# Designing a minibinder for a Chloroflexota ATP-binding protein

The chemical problem at this site was to cover a mostly helical surface where nonpolar side chains lie among charged and polar ones. Burying the first kind is favorable, but burying the second is costly unless the binder supplies hydrogen bonds or opposite charges. The target was an ATP-binding protein from a Chloroflexota bacterium, possibly one domain of it, and the binder had 79 residues.

Target: MTSERPLLQRDVEYRPAVPASLEAIHSELDQFCTLVSSELKASVTERWKLEFFTACSEICANIIQHAFTGSHQQGTMLLHLSLYGDRIEVEITDDGVLFDEQPGATDPASGPDAGIPESGRGLQVARALMDTVRYRRSEESKNQWLLVKKLP

Starting binder: MWFEIEKENLEKKSLEQLKNFHEAFSIQFKYFFDLYKHYGDSESGEVLKKAYKYYEKKVEKVKKQIEKEEEKEEEEEEQ

Computed backbone of the complex, before any changes:
Amino acid sequence: MTSERPLLQRDVEYRPAVPASLEAIHSELDQFCTLVSSELKASVTERWKLEFFTACSEICANIIQHAFTGSHQQGTMLLHLSLYGDRIEVEITDDGVLFDEQPGATDPASGPDAGIPESGRGLQVARALMDTVRYRRSEESKNQWLLVKKLP
Amino acid sequence: MWFEIEKENLEKKSLEQLKNFHEAFSIQFKYFFDLYKHYGDSESGEVLKKAYKYYEKKVEKVKKQIEKEEEKEEEEEEQ
């Protein structure tokens, strides 16, 4: 599928993905926003950038919290950042404990109404600040997250 | 924009998980608090203020749960 080329793209790996990695993640997100501002020469506002930071950081923090859950395994997190003409897309992949979104068949029809996801992972901040937050299991049984934030 | 405070079921977490949560939430709190100190009560700072207060509350809740778990371990060792 080659429907669109990104204007900017960055790929970063955190191995192991530990709480201290959040400092590096913060630095990377800041650098990417600087590149976005330079590339667009336009007017992403400071508020828009901070919303982007906060949402991405929230997801990364949740992932890292689950990568070390009393096991000897160390987790890896991949961060893929792409700027398109009308939006930023962030794809995050981790090989930690699967985010078991309650029943994929969660049947919205039988489903809950409003509430907070059964996982209880606290992703409402990211969902409030992004246009899209989606999760799936990859073919390799890894967690994959897609975040989309439209440009102003 | 506002953050909804989500309740974690901390009582079901192991002490190691709780310490991991505490470290991650503390790093998030410090990051957003430092940014808020830079932007202040500006329009841009509102997002940061809500973020650091959210993480401040998460840090406090996790720390209290850690203290409870450590007290239980001390009592069990004395018995």

Every structure and outcome here came from computational prediction, and none from an assay. Each candidate was made from the baseline, the best design up to that point, and compared with it.

## 1. S44→L

Binder S44, in helix 2, grazed target E46, R47 and L50. Its replacement by leucine was predicted to be damaging. No reliable pose emerged, perhaps because a larger nonpolar side chain fitted poorly beside the charged residues.

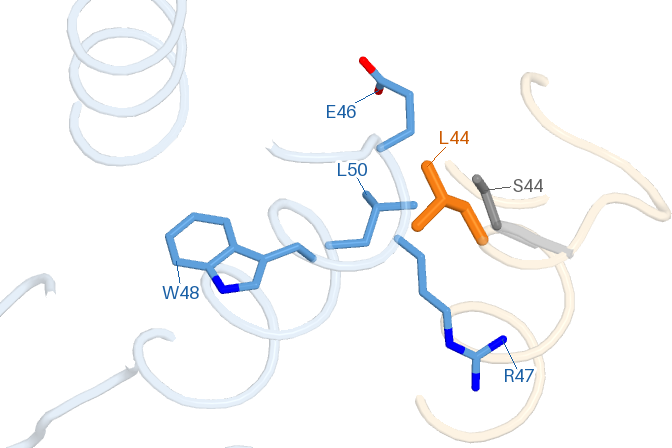
S44→L near target E46, R47 and L50, with the old side chain gray, the new one orange and target residues blue. In every panel, a dashed line is a polar contact in that particular model; a bond that most other predictions lack is treated as absent in the text.

## 2. S42→N

Binder S42 sat in a loop without steady target contact. The asparagine candidate was predicted to bind more weakly. Its pose was uncertain, and the contacts offered no explanation.

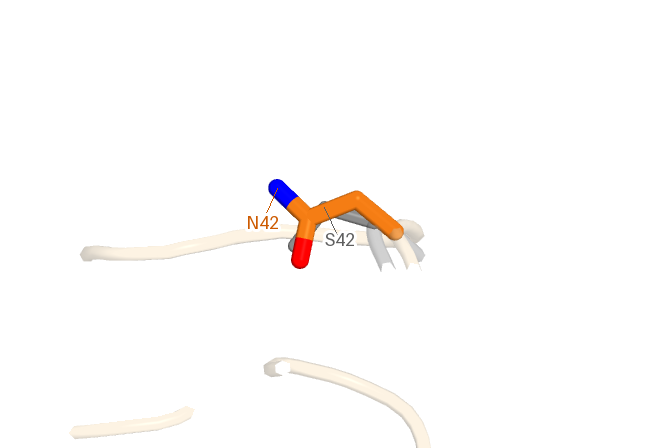
S42→N, with no target residue close enough to draw.

## 3. W2→F + F25→A

The binder's loop residue W2 had no consistent partner, while F25 in helix 1 lay against target Q65. The pair was predicted to be advantageous and became the baseline.

F2 brushed target L123 and Q124, and A25 only grazed Q65. Binder F21 gained a backbone hydrogen bond to Q65, binder E16 bonded to target Q73, and binder N20 met target P19. Removing the ring at 25 may have let helix 1 settle, though neither mutation was tried alone.

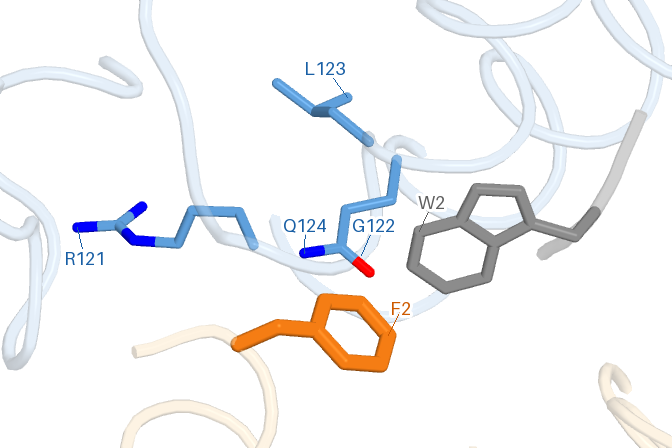
W2→F near target R121, G122, L123 and Q124.

## 4. E16→F + I27→M

In binder helix 1, E16 hydrogen-bonded to target Q73 and I27 rested on target P19. Weaker binding was predicted for this candidate.

F16 touched Q73 but could not form that bond, and M27 lay against target L22 and E23 instead of P19. The binder shifted, losing its F21 backbone bond to target Q65. Either mutation could have been responsible.

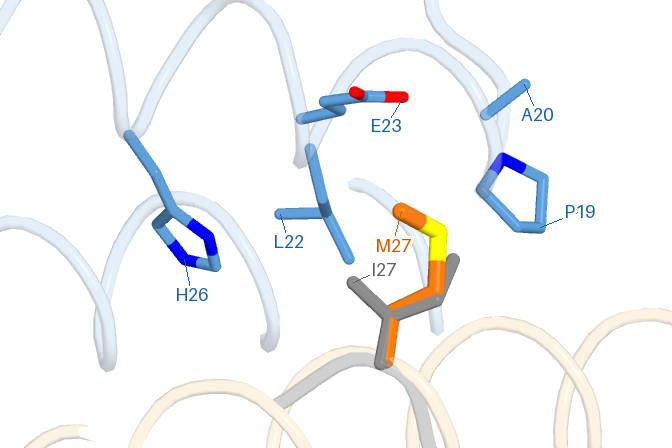
I27→M near target P19, L22, E23 and H26.

## 5. E23→Q + Y55→L

Binder E23 leaned on target P19, and Y55 in helix 2 hydrogen-bonded to target E58. These mutations were predicted to be tolerated, with no real gain, so the baseline stayed.

Q23 kept the P19 contact, suggesting that it needed no charge. L55 hardly reached E58, and binder Q28 lost its bond to target H26. New packing by binder F32 on target S57 and binder Y39 on target E46 may have compensated.

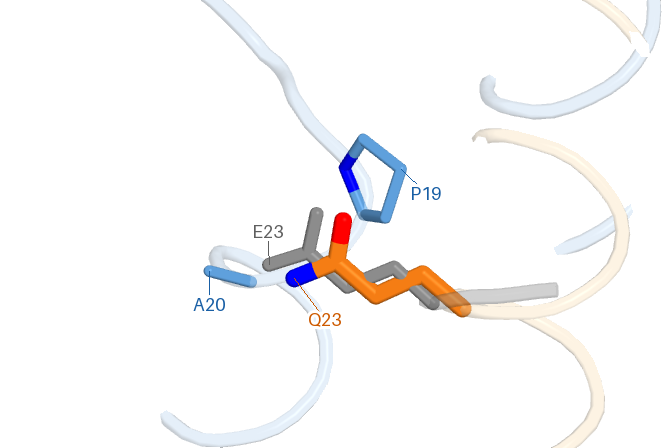
E23→Q near target P19 and A20.

## 6. F2→W + N9→D + Y31→F

Binder F2 skimmed target L123 and Q124, N9 had no steady partner, and Y31 lay against target H26 and F53. Together the mutations were predicted to be damaging.

F31 kept both neighbors, while W2 and D9 made no lasting contact. The pose moved, and backbone bonds from binder F21 to target Q65 and from binder E43 to target R47 disappeared, which may explain the decline.

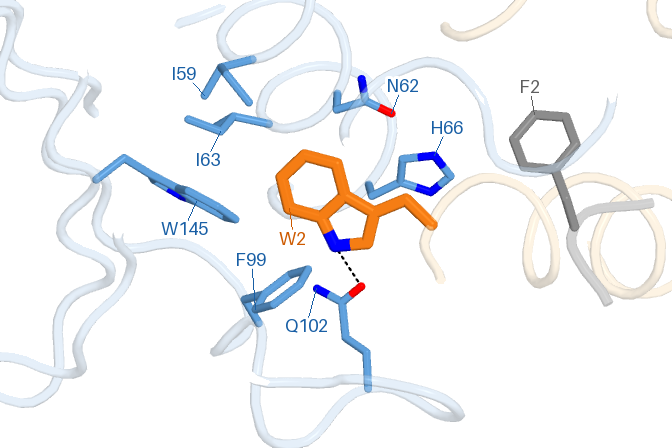
F2→W, with target residues including N62, H66, F99 and W145.

## 7. I27→G

Binder I27 covered target P19. Glycine there was predicted to bind far more weakly, and the complex could not be placed with confidence. Glycine removes the packing side chain and tends to destabilize helices, and both effects probably mattered.

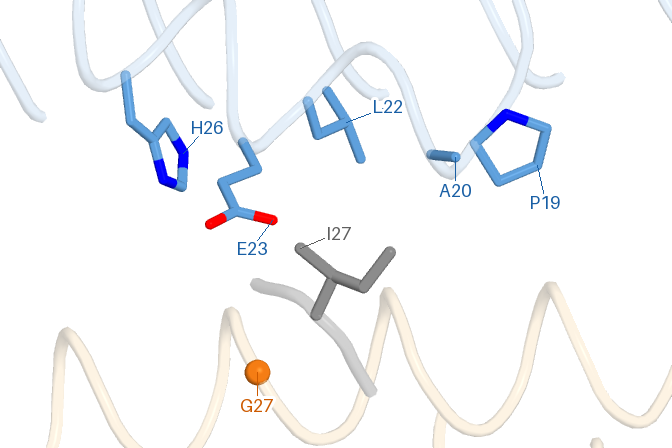
I27→G near target P19, L22, E23 and H26.

## 8. E16→K + I27→L + A51→K

Binder E16 bonded to target Q73, I27 met target P19, and A51 in helix 2 lightly touched target T54. The prediction was severely damaging, with no dependable pose.

Every candidate that replaced I27 fared worse, hinting that its branched shape mattered. Here, though, the charge reversal at 16 or the long, charged lysine at 51 could also have been the cause.

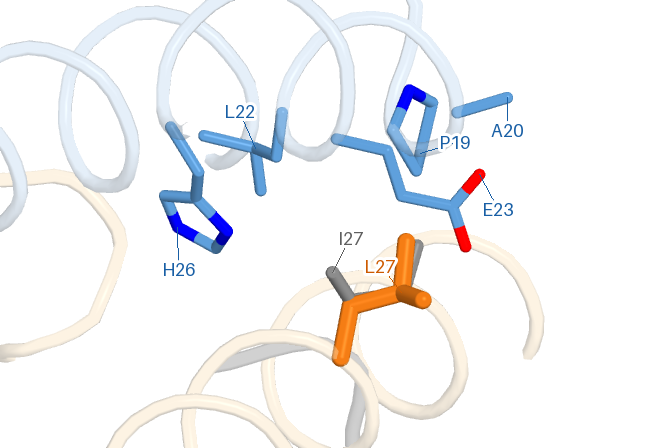
I27→L near target P19, L22, E23 and H26.

## 9. F2→D + K13→Q + Y55→H

Binder F2 grazed target L123 and Q124, loop residue K13 grazed target H66, and Y55 bonded to target E58. Much weaker binding was predicted. Without a trustworthy pose, the loss could not be traced to one mutation, although aspartate would be a poor partner for L123.

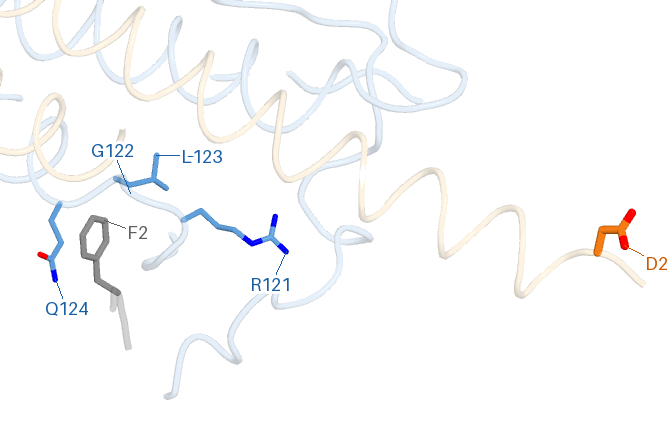
F2→D near target R121, G122, L123 and Q124.

## 10. K13→F

Binder K13 made only glancing contact with target H66. With phenylalanine, the binder was predicted to bind more tightly, and this became the baseline.

F13 packed against target P103. Aromatic rings pair well with proline, which plausibly outweighed what the shifted pose gave up: binder F21's backbone bond to target Q65 and binder V47's contact with target E51.

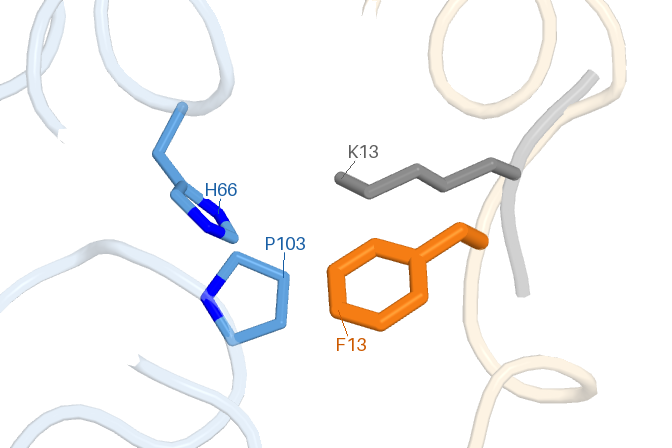
K13→F near target H66 and P103.

## 11. F3→L + A51→M

The binder's loop residue F3 rested on target V125, while A51 now had no steady contact. This pair was predicted to be advantageous and was carried forward.

L3 left the target, and M51 reached target T54, E58 and V125. In the adjusted pose, binder Q28 bonded to E58 and binder L35 met target L50. Flexible, uncharged methionine may have filled space that alanine left empty, but its contribution was not isolated.

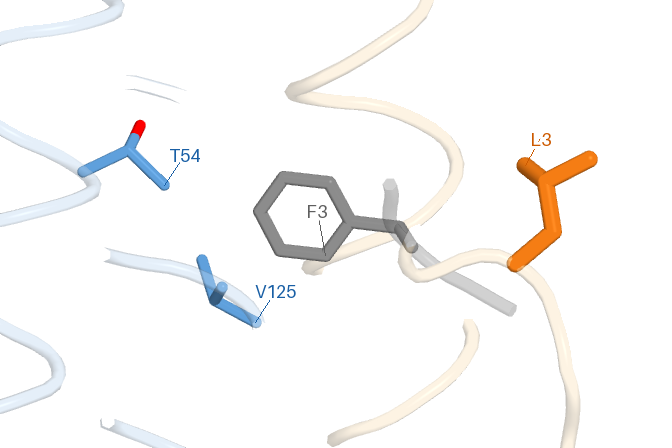
F3→L near target T54 and V125.

## 12. F21→W + A24→F + V47→L

Binder F21 lay against target Q65 and H66, A24 against target P19 and Q65, and V47 just reached target T54. Enlarging all three was predicted to be damaging.

W21 met target Q65, F68 and T69, F24 spread across P19, L22, A61, Q65 and F68, and L47 met T54 and L129. However, the binder shifted, losing hydrogen bonds from its N20 to the target I64 backbone and from its K58 to Q65. The combined bulk may have displaced these polar partners.

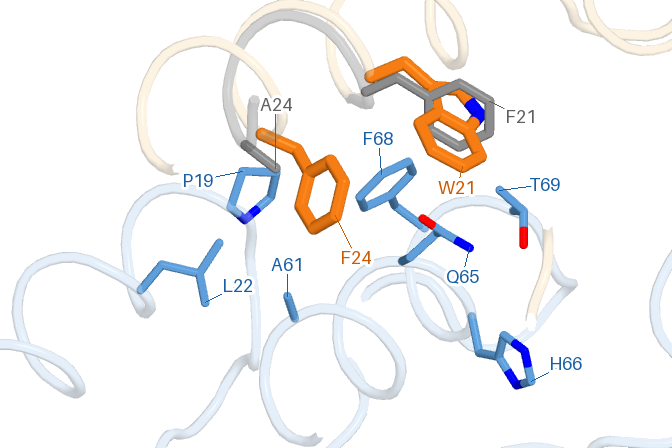
A24→F + F21→W near target P19, L22, Q65, F68 and T69.

## 13. Y55→H + K72→E

Binder Y55 packed against target E58 and hydrogen-bonded to it, whereas K72, further along helix 2, had no stable contact. The candidate was predicted to bind far more weakly, and no convincing pose was found. The shorter ring, the reversed charge or their combination could have been at fault.

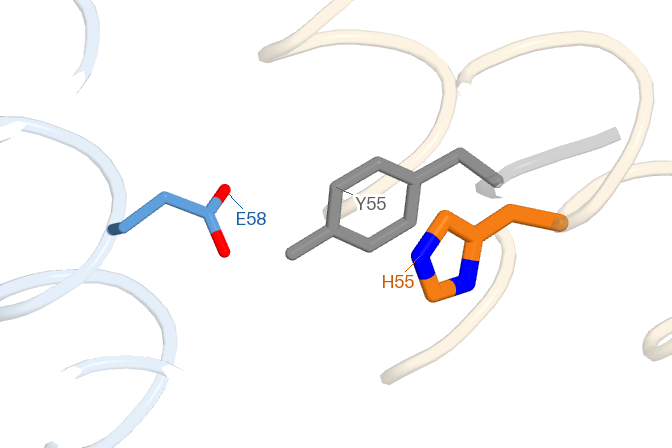
Y55→H near target E58.

## 14. A24→I

Binder A24 touched target P19 and Q65. Isoleucine was predicted to be tolerated but about neutral, leaving the baseline unchanged.

I24 additionally reached target L22 and I64, and binder Q17 bonded to the target F68 backbone. The pose moved and binder N20 lost its bond to the I64 backbone, so gains and losses may have cancelled.

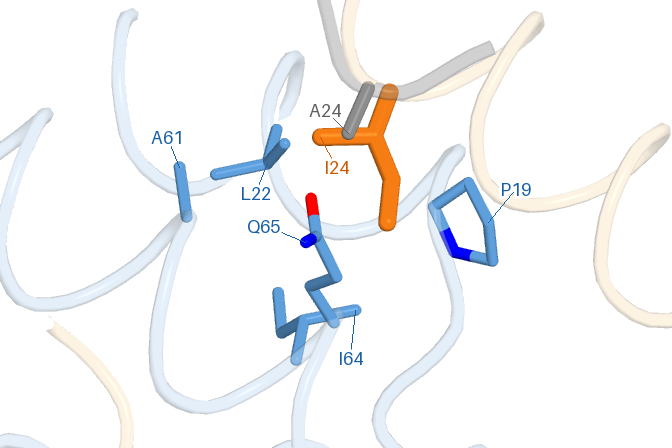
A24→I near target P19, L22, A61, I64 and Q65.

## 15. M1→S + N20→A + A24→I

Binder M1 had no regular partner, and A24 touched target P19 and Q65. Binder N20 lay on P19 and bonded to the backbone of target I64 and Q65. Tighter binding was predicted, making this the baseline.

I24 again reached target L22 and I64, while S1 only brushed target S119. In a shifted pose, binder A20 and F21 packed on target F68, and binder Q17 bonded to its backbone. Since A24→I alone was neutral, the gain apparently needed at least one other mutation. Alanine at 20 may have suited a pose in which asparagine lost a hydrogen bond.

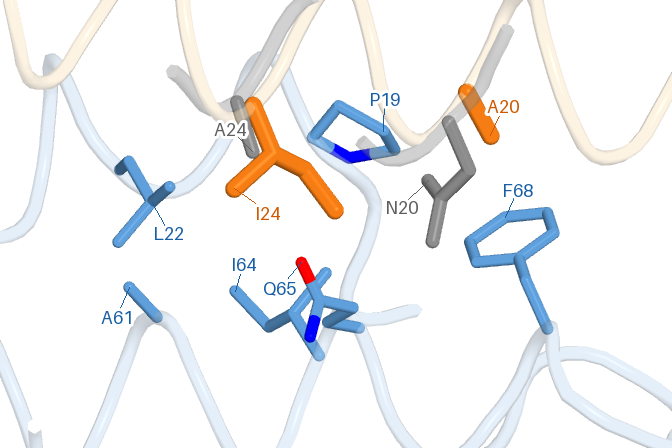
A24→I + N20→A near target P19, L22, I64, Q65 and F68.

## 16. Y31→F + S42→N + Y55→H

Binder Y31 lay on target H26 and S57, S42 had no steady contact, and Y55 bonded to target E58. The trio was predicted to be tolerated, without improvement, and was not kept.

F31 met target H26 and F53, N42 stayed off the interface, and H55 preserved the E58 bond. All three mutations had appeared in poorer candidates, so their effects probably depended on the surrounding sequence.

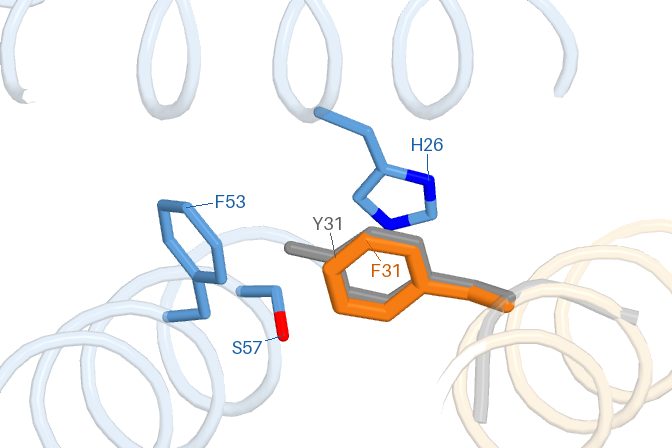
Y31→F near target H26, F53 and S57.

## What the predictions favor

Candidate 15 was the best design, with a confidently modelled interface and much tighter predicted binding than the start. It carried M1→S, W2→F, F3→L, K13→F, N20→A, A24→I, F25→A and A51→M.

Final binder: SFLEIEKENLEKFSLEQLKAFHEIASIQFKYFFDLYKHYGDSESGEVLKKMYKYYEKKVEKVKKQIEKEEEKEEEEEEQ

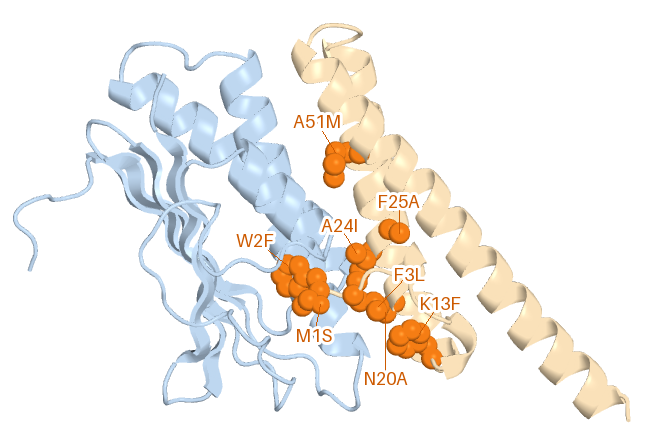
The final complex, with the target pale blue, the binder pale orange and side chains that differ from the start as orange spheres.

The predictions favored nonpolar packing along binder helix 1: small residues at 20 and 25, an aromatic at 21 by target F68, isoleucine at 24 by target P19, L22 and I64, and isoleucine at 27. Binder Y31 and F32 covered target H26 and T54, L35 and L48 covered target L50, and M51 reached target V125. Phenylalanine at 13 helped, although its P103 contact did not persist in the final model.

The target's polar groups were matched by hydrogen-bonding or charged partners. Binder Q28 bonded to target H26, S57 and E58, Y39 to E46, Y55 to E58, K58 to Q65 and Q17 to the F68 backbone, while binder E43 formed a salt bridge with target R47.

The predictions argued against glycine at binder position 27, leucine at 44, and enlarging 21, 24 and 47 together. Aspartate at 2, lysine at 16 or 51 and glutamate at 72 also warranted caution, though each was tried only alongside other mutations.